# Exploring a nanobody interface with a protein-tyrosine-phosphatase

The starting design was a nanobody (VHH) that sat against helices and an adjoining loop of a protein-tyrosine-phosphatase from Actinomycetota. All structures and binding effects here were predicted by computation, and none was measured.

Target sequence: MTYRVCFVCTGNICRSPMAESVFRARVAGAGLDDRVEVDSAGTGGWHEGEGADPRTVTVLREHGYDAGHTARQFDPSWFGHLDLVLALDAGHLRALRRLAPTEEDAGKIRLLRSYDPAADDDLDVPDPYYGGAEDFDACLEMVEAASEGLLAAVRAHVEGQAA

Starting design: QVQLVESGGGLAQAGGSLRLSCAASGRTDSSYIMAWFRQPPGKEREFVAAGIWILDRTYYADSVKGRFTISRDNAKNTVYLQMNSLKPEDTAVYYCAARSLDIGGGGGPNDYWGQGTQVTVSS

Here is the predicted structure of the unmutated complex.
């Protein structure tokens, strides 16, 4: 069985493609890429078919990540196939909960930064879209930190089932 | 349910050492992130150190790297913060925290916090 993780922000061009690329690299580095699938989507659809924002591409490539991406809008029917849905901020969390067909599906939704070992009360990844390069650097740092705890959680789950 | 109790705080001189302990009741094995935070007087609470034991990884704030070490003793269900080369800036209430790595089914990660232990470093 493949464990399926989807990262969700608004437009699927800045935050969620960044999270997808970083986490996919972590999954591969842990030897889990045959058991874990990673993708991303947006709550809105107006960027469908576009690549990641050029600033997202720049920061990903500067840190050795693959930056290939095609934006898509999250479809509520995907809850049936997804195991874990990572909201990039509280607004995304609320939007996804409203879209979830059942309480079981709503239970698949988590705030990404809830897995960040250094995070305290603020679990949002701020939207860098209207910011500068420093905001995209900060977004990557938050995503990388959260990916550590997320990798640990996913590994514990998939390896526990294998046992 | 996880309950956390910190101990080991107190007074130290600059350059000295203290070891903080966080005794946990309930399950805080390799499926938890264990962390130390601190709140300096009049400032916001800030991250100090964390361990993700299933990954055998530890993380430190820049201000404490090389001076503080987080570790655990599974037999005692206890996490430690060894604090060396203490500075007056390390004065704070230190909190132990646990974050569940539970995914799938029912709720999300849960945060559990201890009551805190005071560390005071005089010059």
């Amino acid at each position: 069985m493949t464990y399926r993780v989807c990262f969700v922000c608004t437009g699927n061009i800045c935050r969620s493609p960044m999270a997808e690329s970083v986490f996919r690299a972590r999954v591969a580095g842990a030897g889990l890429d045959d058991r874990v699938e990673v993708d991303s989507a947006g709550t809105g659809g107006w960027h469908e078919g576009e690549g990641a924002d050029p600033r997202t591409v720049t920061v990903l490539r500067e840190h050795g990540y693959d930056a290939g991406h095609t934006a898509r809008q999250f479809d509520p029917s995907w809850f049936g196939h997804l195991d874990l849905v990572l909201a990039l901020d509280a607004g995304h969390l609320r939007a996804l909960r409203r879209l979830a067909p059942t309480e079981e599906d709503a239970g698949k939704i988590r705030l990404l930064r809830s897995y960040d070992p250094a995070a305290d009360d603020d679990l949002d990844v701020p939207d860098p879209y209207y910011g500068g390069a420093e905001d995209f650097d900060a977004c990557l740092e938050m995503v990388e930190a959260a990916s550590e705890g997320l990798l640990a959680a996913v590994r514990a789950h998939v390896e526990g089932q294998a046992a | 349910q996880v309950q956390l109790v910190e101990s080991g705080g107190g007074l130290a001189q600059a350059g000295g050492s203290l070891r903080l302990s966080c005794a946990a009741s309930g399950r805080t094995d390799s499926s938890y992130i264990m962390a130390w935070f601190r709140q300096p007087p009049g400032k916001e609470r800030e991250f100090v150190a964390a361990g993700i034991w299933i990954l055998d990884r530890t993380y430190y704030a820049d201000s404490v790297k090389g001076r503080f070490t987080i570790s655990r003793d599974n037999a005692k269900n206890t996490v430690y913060l060894q604090m060396n080369s203490l500075k007056p800036e390390d004065t704070a209430v230190y909190y132990c925290a646990a974050r569940s790595l539970d995914i799938g089914g029912g709720g999300g990660p849960n945060d559990y916090w201890g009551q805190g232990t005071q560390v005071t470093v005089s010059s």

Numbering is sequential along each chain rather than by an antibody scheme. Residues belong to the binder unless labelled as the target's.

In the binding loop CDR2, Ile54 and Leu55 rested against target Ala152, while Arg57 formed a salt bridge and Tyr59 a hydrogen bond with target Glu148. In CDR3, Ile103 nestled among target Tyr3, Tyr115, Ala153, Val154 and His157, and Arg99 hydrogen-bonded to the target's backbone. Ile33 of CDR1 and several framework residues covered the target loop from Pro117 to Asp121.

## 1. p.Leu101Thr + p.Gly104Leu

This candidate ranked worse than the starting design, which remained the working design. Thr101 kept leucine's contact with target Ala153 and added Ala152, while position 104 gained a backbone hydrogen bond to target Arg110. However, Ile103 lost target His157. Glycine allows unusual backbone angles, so replacing it may have disturbed CDR3, though either replacement could be responsible.

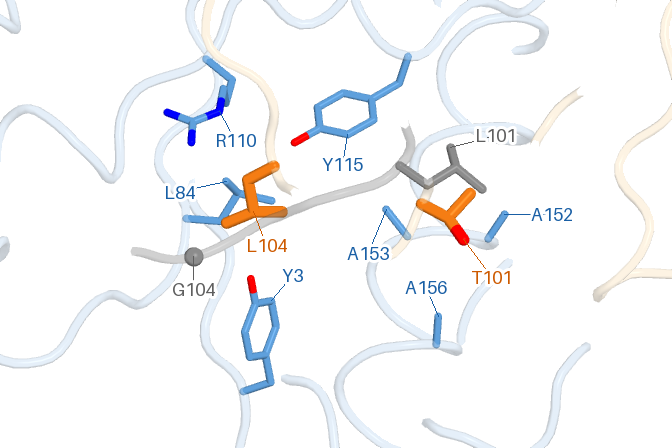
The p.Leu101Thr + p.Gly104Leu replacements, with old side chains gray, new ones orange, and target residues including Arg110, Ala152 and Ala153 blue. In every panel, a dashed line is a polar contact in that particular model; a bond that most other predictions lack is treated as absent in the text.

## 2. p.Leu55Glu + p.Leu101Met + p.Gly105Val

These replacements were predicted to weaken binding. Glu55 turned leucine's packing against target Arg155 into a salt bridge, Met101 traded target Ala153 for Tyr115, and Val105 reached target Glu104. Meanwhile, Ile52 and Ile54 lost some packing, for which the new charge pair may have been poor compensation.

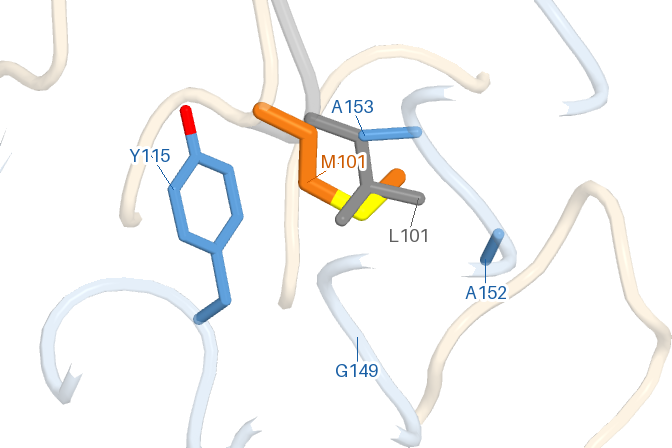
The p.Leu101Met replacement beside target Tyr115 and Ala153.

## 3. p.Thr28Ile + p.Ile103Leu

The pair ranked about level with the working design and was not kept. Position 28 in CDR1 had no lasting target contact in either form. Leu103, an isomer of isoleucine, preserved the old packing and added target Leu84, suggesting that this largely nonpolar pocket accepted both shapes.

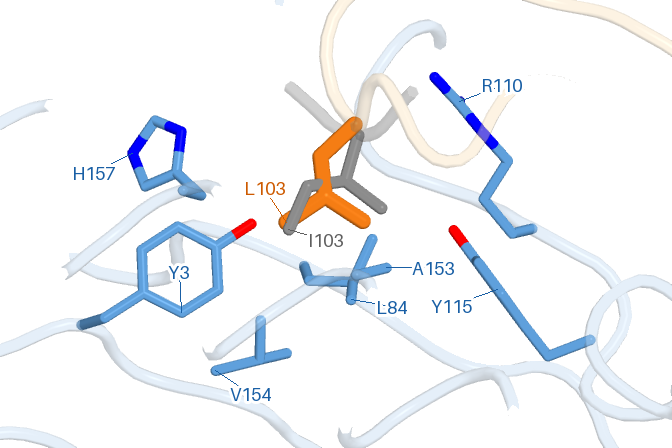
The p.Ile103Leu replacement among target Tyr3, Leu84, Tyr115 and Val154.

## 4. p.Leu55Phe + p.Gly108Arg

This candidate scored far below the working design. Phe55 retained target Ala152 and Arg155 and added Leu151. Gly108 had grazed target Arg110, whereas Arg108 found no stable partner. The contacts did not explain so large a drop, although ring bulk or a positive charge near target Arg110 might have contributed.

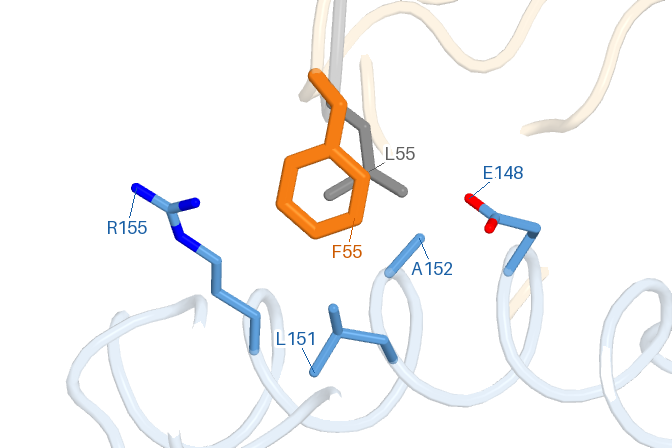
The p.Leu55Phe replacement beside target Leu151, Ala152 and Arg155.

## 5. p.Leu101Ile + p.Ile103Leu

This combination was a better predicted binder and became the working design. Where Leu101 had packed only against target Ala153, Ile101 also reached target Tyr115 and Ala152. Leu103 again added target Leu84, and its backbone now hydrogen-bonded to target Arg110. Since candidate 3 carried Leu103 without benefit, the gain probably involved Ile101, alone or in partnership. Its branch close to the backbone may have suited this shallow nonpolar surface.

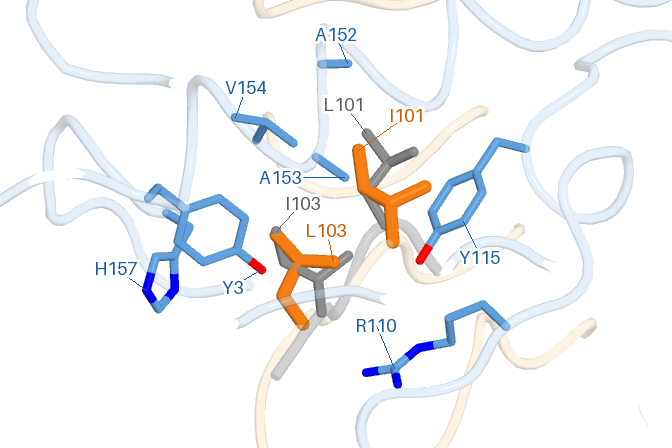
The p.Leu101Ile + p.Ile103Leu replacements with target Arg110, Tyr115, Ala152 and Ala153.

## 6. p.Ile54Leu + p.Gly105Asn + p.Gly106Arg

These replacements were predicted to improve binding, and all were carried into the working design. Leu54 covered target Ala152, Arg155 and Ala156, as isoleucine had. The backbone of Asn105 hydrogen-bonded to target Arg110, while Gly107 lost its bond there. Arg106, replacing a glycine that only brushed the target, bonded to the backbone of target Glu103. This polar anchoring may have helped, but no replacement was tested alone.

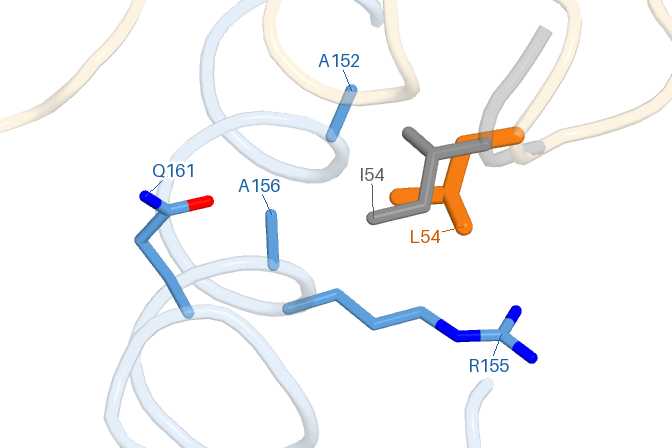
The p.Ile54Leu replacement beside target Ala152, Arg155 and Ala156.

## 7. p.Ala35Gly + p.Leu54Asn + p.Gly108Pro

The candidate ranked worse than the new working design. Asn54 made hydrogen bonds with target Ala152 and Arg155 but gave up packing against target Arg155 and Ala156. Positions 35 and 108 lost only faint contacts, and Leu103 lost its bond to target Arg110. Polar groups must shed water to form such bonds, so asparagine may have been a poor trade for leucine.

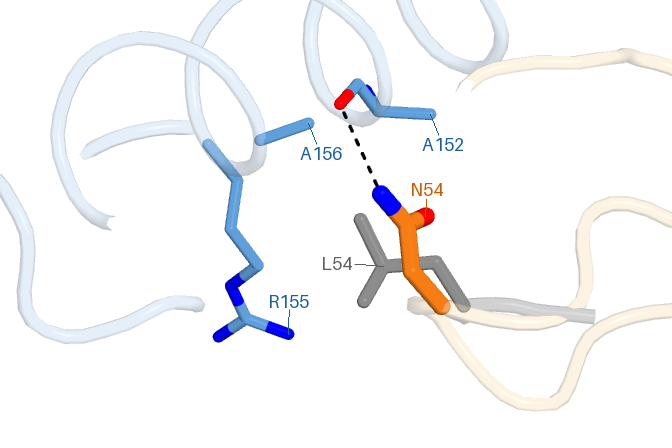
The p.Leu54Asn replacement with target Ala152, Arg155 and Ala156.

## 8. p.Ile101Leu + p.Asp102Gln

The result was a far poorer predicted binder. Restoring Leu101 removed the contact with target Tyr115, and some CDR2 packing also went. Gln102 gained a backbone hydrogen bond to target Arg110, where aspartate had no regular partner. This fitted a preference for Ile101, though losing the negative charge may also have mattered.

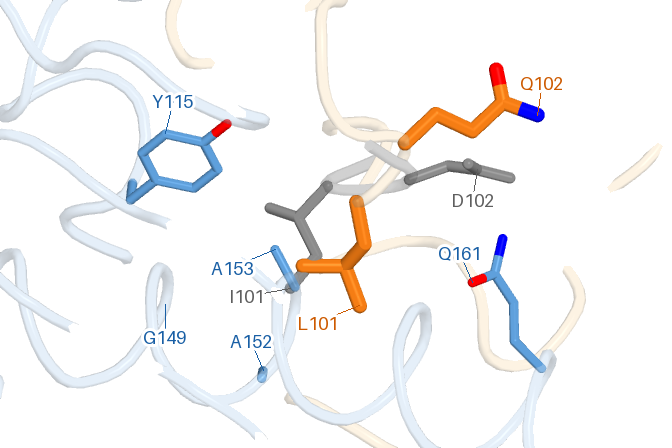
The p.Ile101Leu + p.Asp102Gln replacements near target Tyr115, Ala152 and Ala153.

## 9. p.Tyr59Met + p.Asp102Val

This pair was predicted to impair binding. Met59 still lay against target Pro117 and Glu148 and added Ala145, but without tyrosine's hydroxyl it lost the hydrogen bond to target Glu148, a plausible cost. Position 102 stayed unengaged, yet neighboring Ile101 lost target Tyr115, so an indirect effect was also possible.

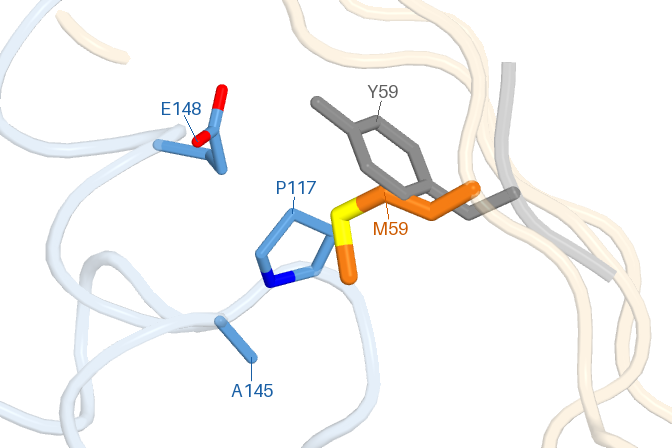
The p.Tyr59Met replacement beside target Pro117, Ala145 and Glu148.

## 10. p.Arg99Lys + p.Gly107Tyr

Predicted binding was essentially unchanged, and the working design stayed. Arg99 had hydrogen-bonded to the backbone of target Ser114, Asp116 and Ala119, whereas Lys99 bonded to and packed against only target Ser114. Tyr107, like glycine, merely skimmed the surface. Keeping a positive charge at position 99 may have been enough.

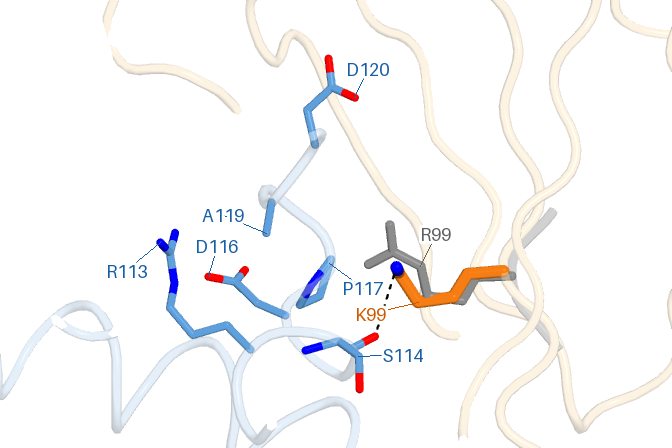
The p.Arg99Lys replacement near target Ser114, Asp116 and Ala119.

## 11. p.Leu54Ile + p.Ile101Leu + p.Asn105Pro

Together, these scored below the working design. Ile54 lost target Arg155, and Leu101 again missed target Tyr115. Pro105 lacked asparagine's backbone bond to target Arg110, and Arg106 let go of target Glu103. Proline's rigid ring may have reshaped the loop, though the two reversions could share responsibility.

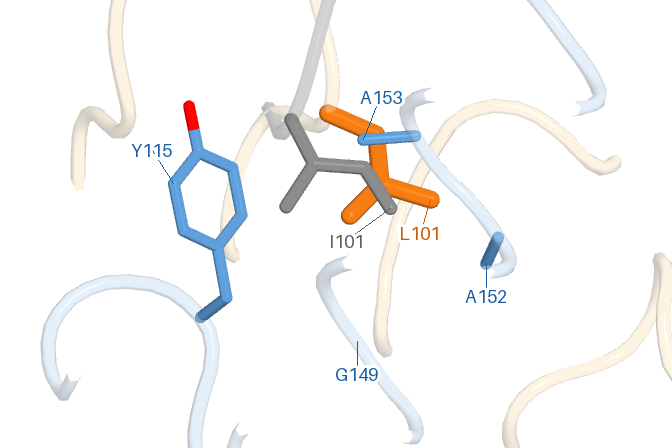
The p.Ile101Leu replacement with target Tyr115, Ala152 and Ala153.

## 12. p.Asp102Glu + p.Pro109Tyr

This candidate ranked far worse. Pro109 had rested against target Ser114 and Tyr115, but the larger Tyr109 met target Leu123 instead. Glu102 gained a backbone bond to target Arg110 as Asn105 lost its own. Proline may have supplied both a compact fit and a useful restraint on CDR3.

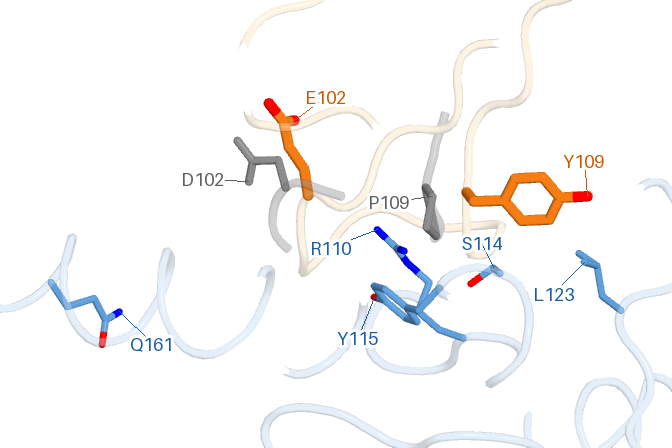
The p.Asp102Glu + p.Pro109Tyr replacements with target Arg110, Ser114, Tyr115 and Leu123.

## 13. p.Leu55Asp + p.Arg57Tyr + p.Leu103Gly

These replacements were predicted to weaken binding greatly. The candidate could not be placed reliably on the target, so its contacts were unknown. It lacked the leucine against target Leu151 and Ala152, the charge paired with target Glu148, and the pocket-filling side chain at position 103. Any of these losses could have contributed.

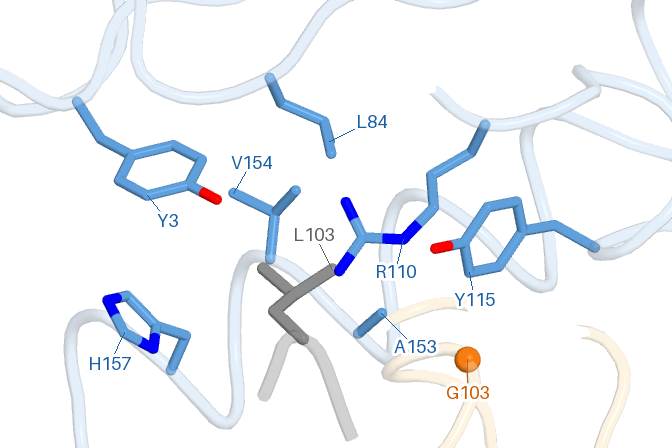
The p.Leu103Gly replacement, overlaid on the working design's pose, among target Tyr3, Leu84, Tyr115 and Val154.

## 14. p.Leu55Lys + p.Gly107Asn

The pair gave a much poorer predicted binder. Lys55 kept target Ala152 and formed a salt bridge with target Glu148, but left target Leu151. Asn107 lost glycine's glancing contacts, and Leu54 and Ile101 lost some packing. As in candidate 2, charge at position 55 may have unsettled the nonpolar contacts nearby.

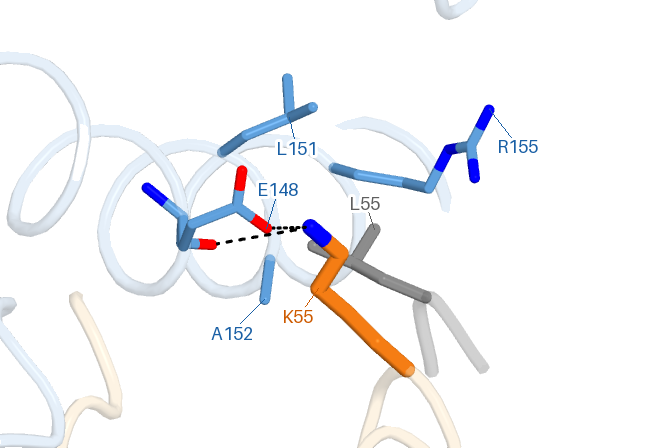
The p.Leu55Lys replacement beside target Glu148, Leu151 and Ala152.

## 15. p.Ser30Asp + p.Ile52Leu + p.Asn105Tyr

This candidate scored about the same as the working design and was not adopted. Asp30 lost a marginal contact with target Ala156, while Leu52 exchanged target Pro117 for Gly149 and Ala152. Tyr105 preserved the backbone bond to target Arg110, suggesting that backbone placement mattered more there than the side chain.

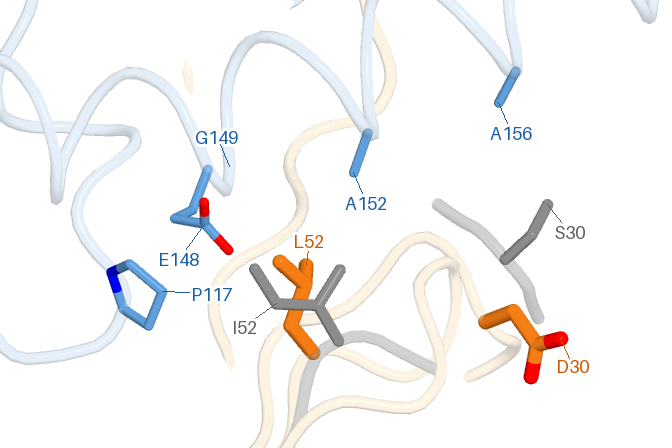
The p.Ser30Asp + p.Ile52Leu replacements with target Pro117, Glu148, Ala152 and Ala156.

## 16. p.Arg27Asn + p.Leu54Asp

These replacements were predicted to impair binding. Neither residue at position 27 engaged the target consistently. Asp54 made a backbone hydrogen bond to target Arg155 but lost all of leucine's packing, and Arg106 lost its bond to target Glu103. As with Asn54, a short polar side chain seemed ill suited to the helix's alanines.

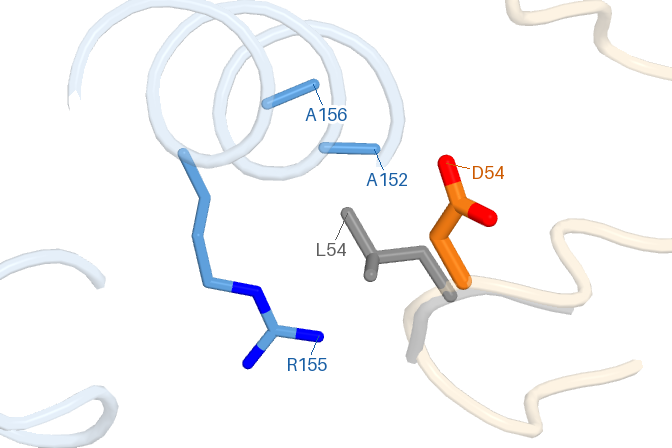
The p.Leu54Asp replacement beside target Ala152, Arg155 and Ala156.

## The final design and what the target favored

Candidate 6 was the best overall and ranked far better than the start. It carried p.Ile54Leu + p.Leu101Ile + p.Ile103Leu + p.Gly105Asn + p.Gly106Arg, and its interface was modelled with confidence.

Final design: QVQLVESGGGLAQAGGSLRLSCAASGRTDSSYIMAWFRQPPGKEREFVAAGIWLLDRTYYADSVKGRFTISRDNAKNTVYLQMNSLKPEDTAVYYCAARSIDLGNRGGPNDYWGQGTQVTVSS

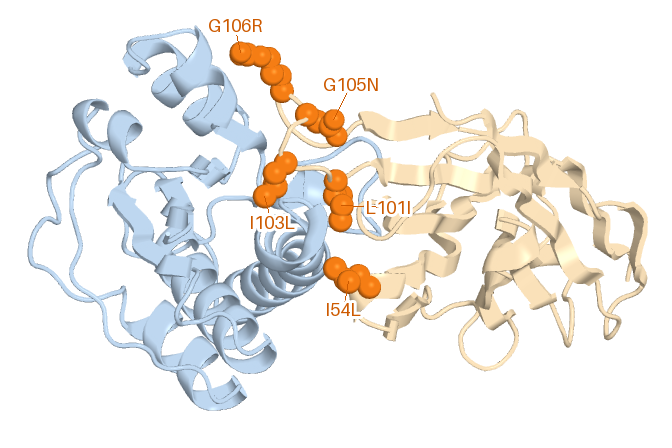
The whole final complex, with the target pale blue, the binder pale orange, and side chains that differ from the start as orange spheres.

Because replacements came in groups, preferences at single positions remain inferences. The predictions favored medium-sized aliphatic side chains against the target's helical face: leucines at 54 and 55 around target Ala152, isoleucine at 101 spanning target Tyr115 and Ala153, and leucine or isoleucine in the pocket at 103.

Around that core, they favored keeping Arg57 and Tyr59 against target Glu148, a positive residue at 99, compact Pro109, and a CDR3 backbone able to bond with target Arg110, perhaps aided by Arg106. Framework residues Phe37, Arg45, Phe47 and Trp113 held the target loop but were never varied.

The predictions disfavored candidates with short polar residues at 54, charged or aromatic residues at 55, or replacements of Asp102 or Gly108, even though those two had little direct contact. A new hydrogen bond or salt bridge generally did not make up for lost nonpolar packing.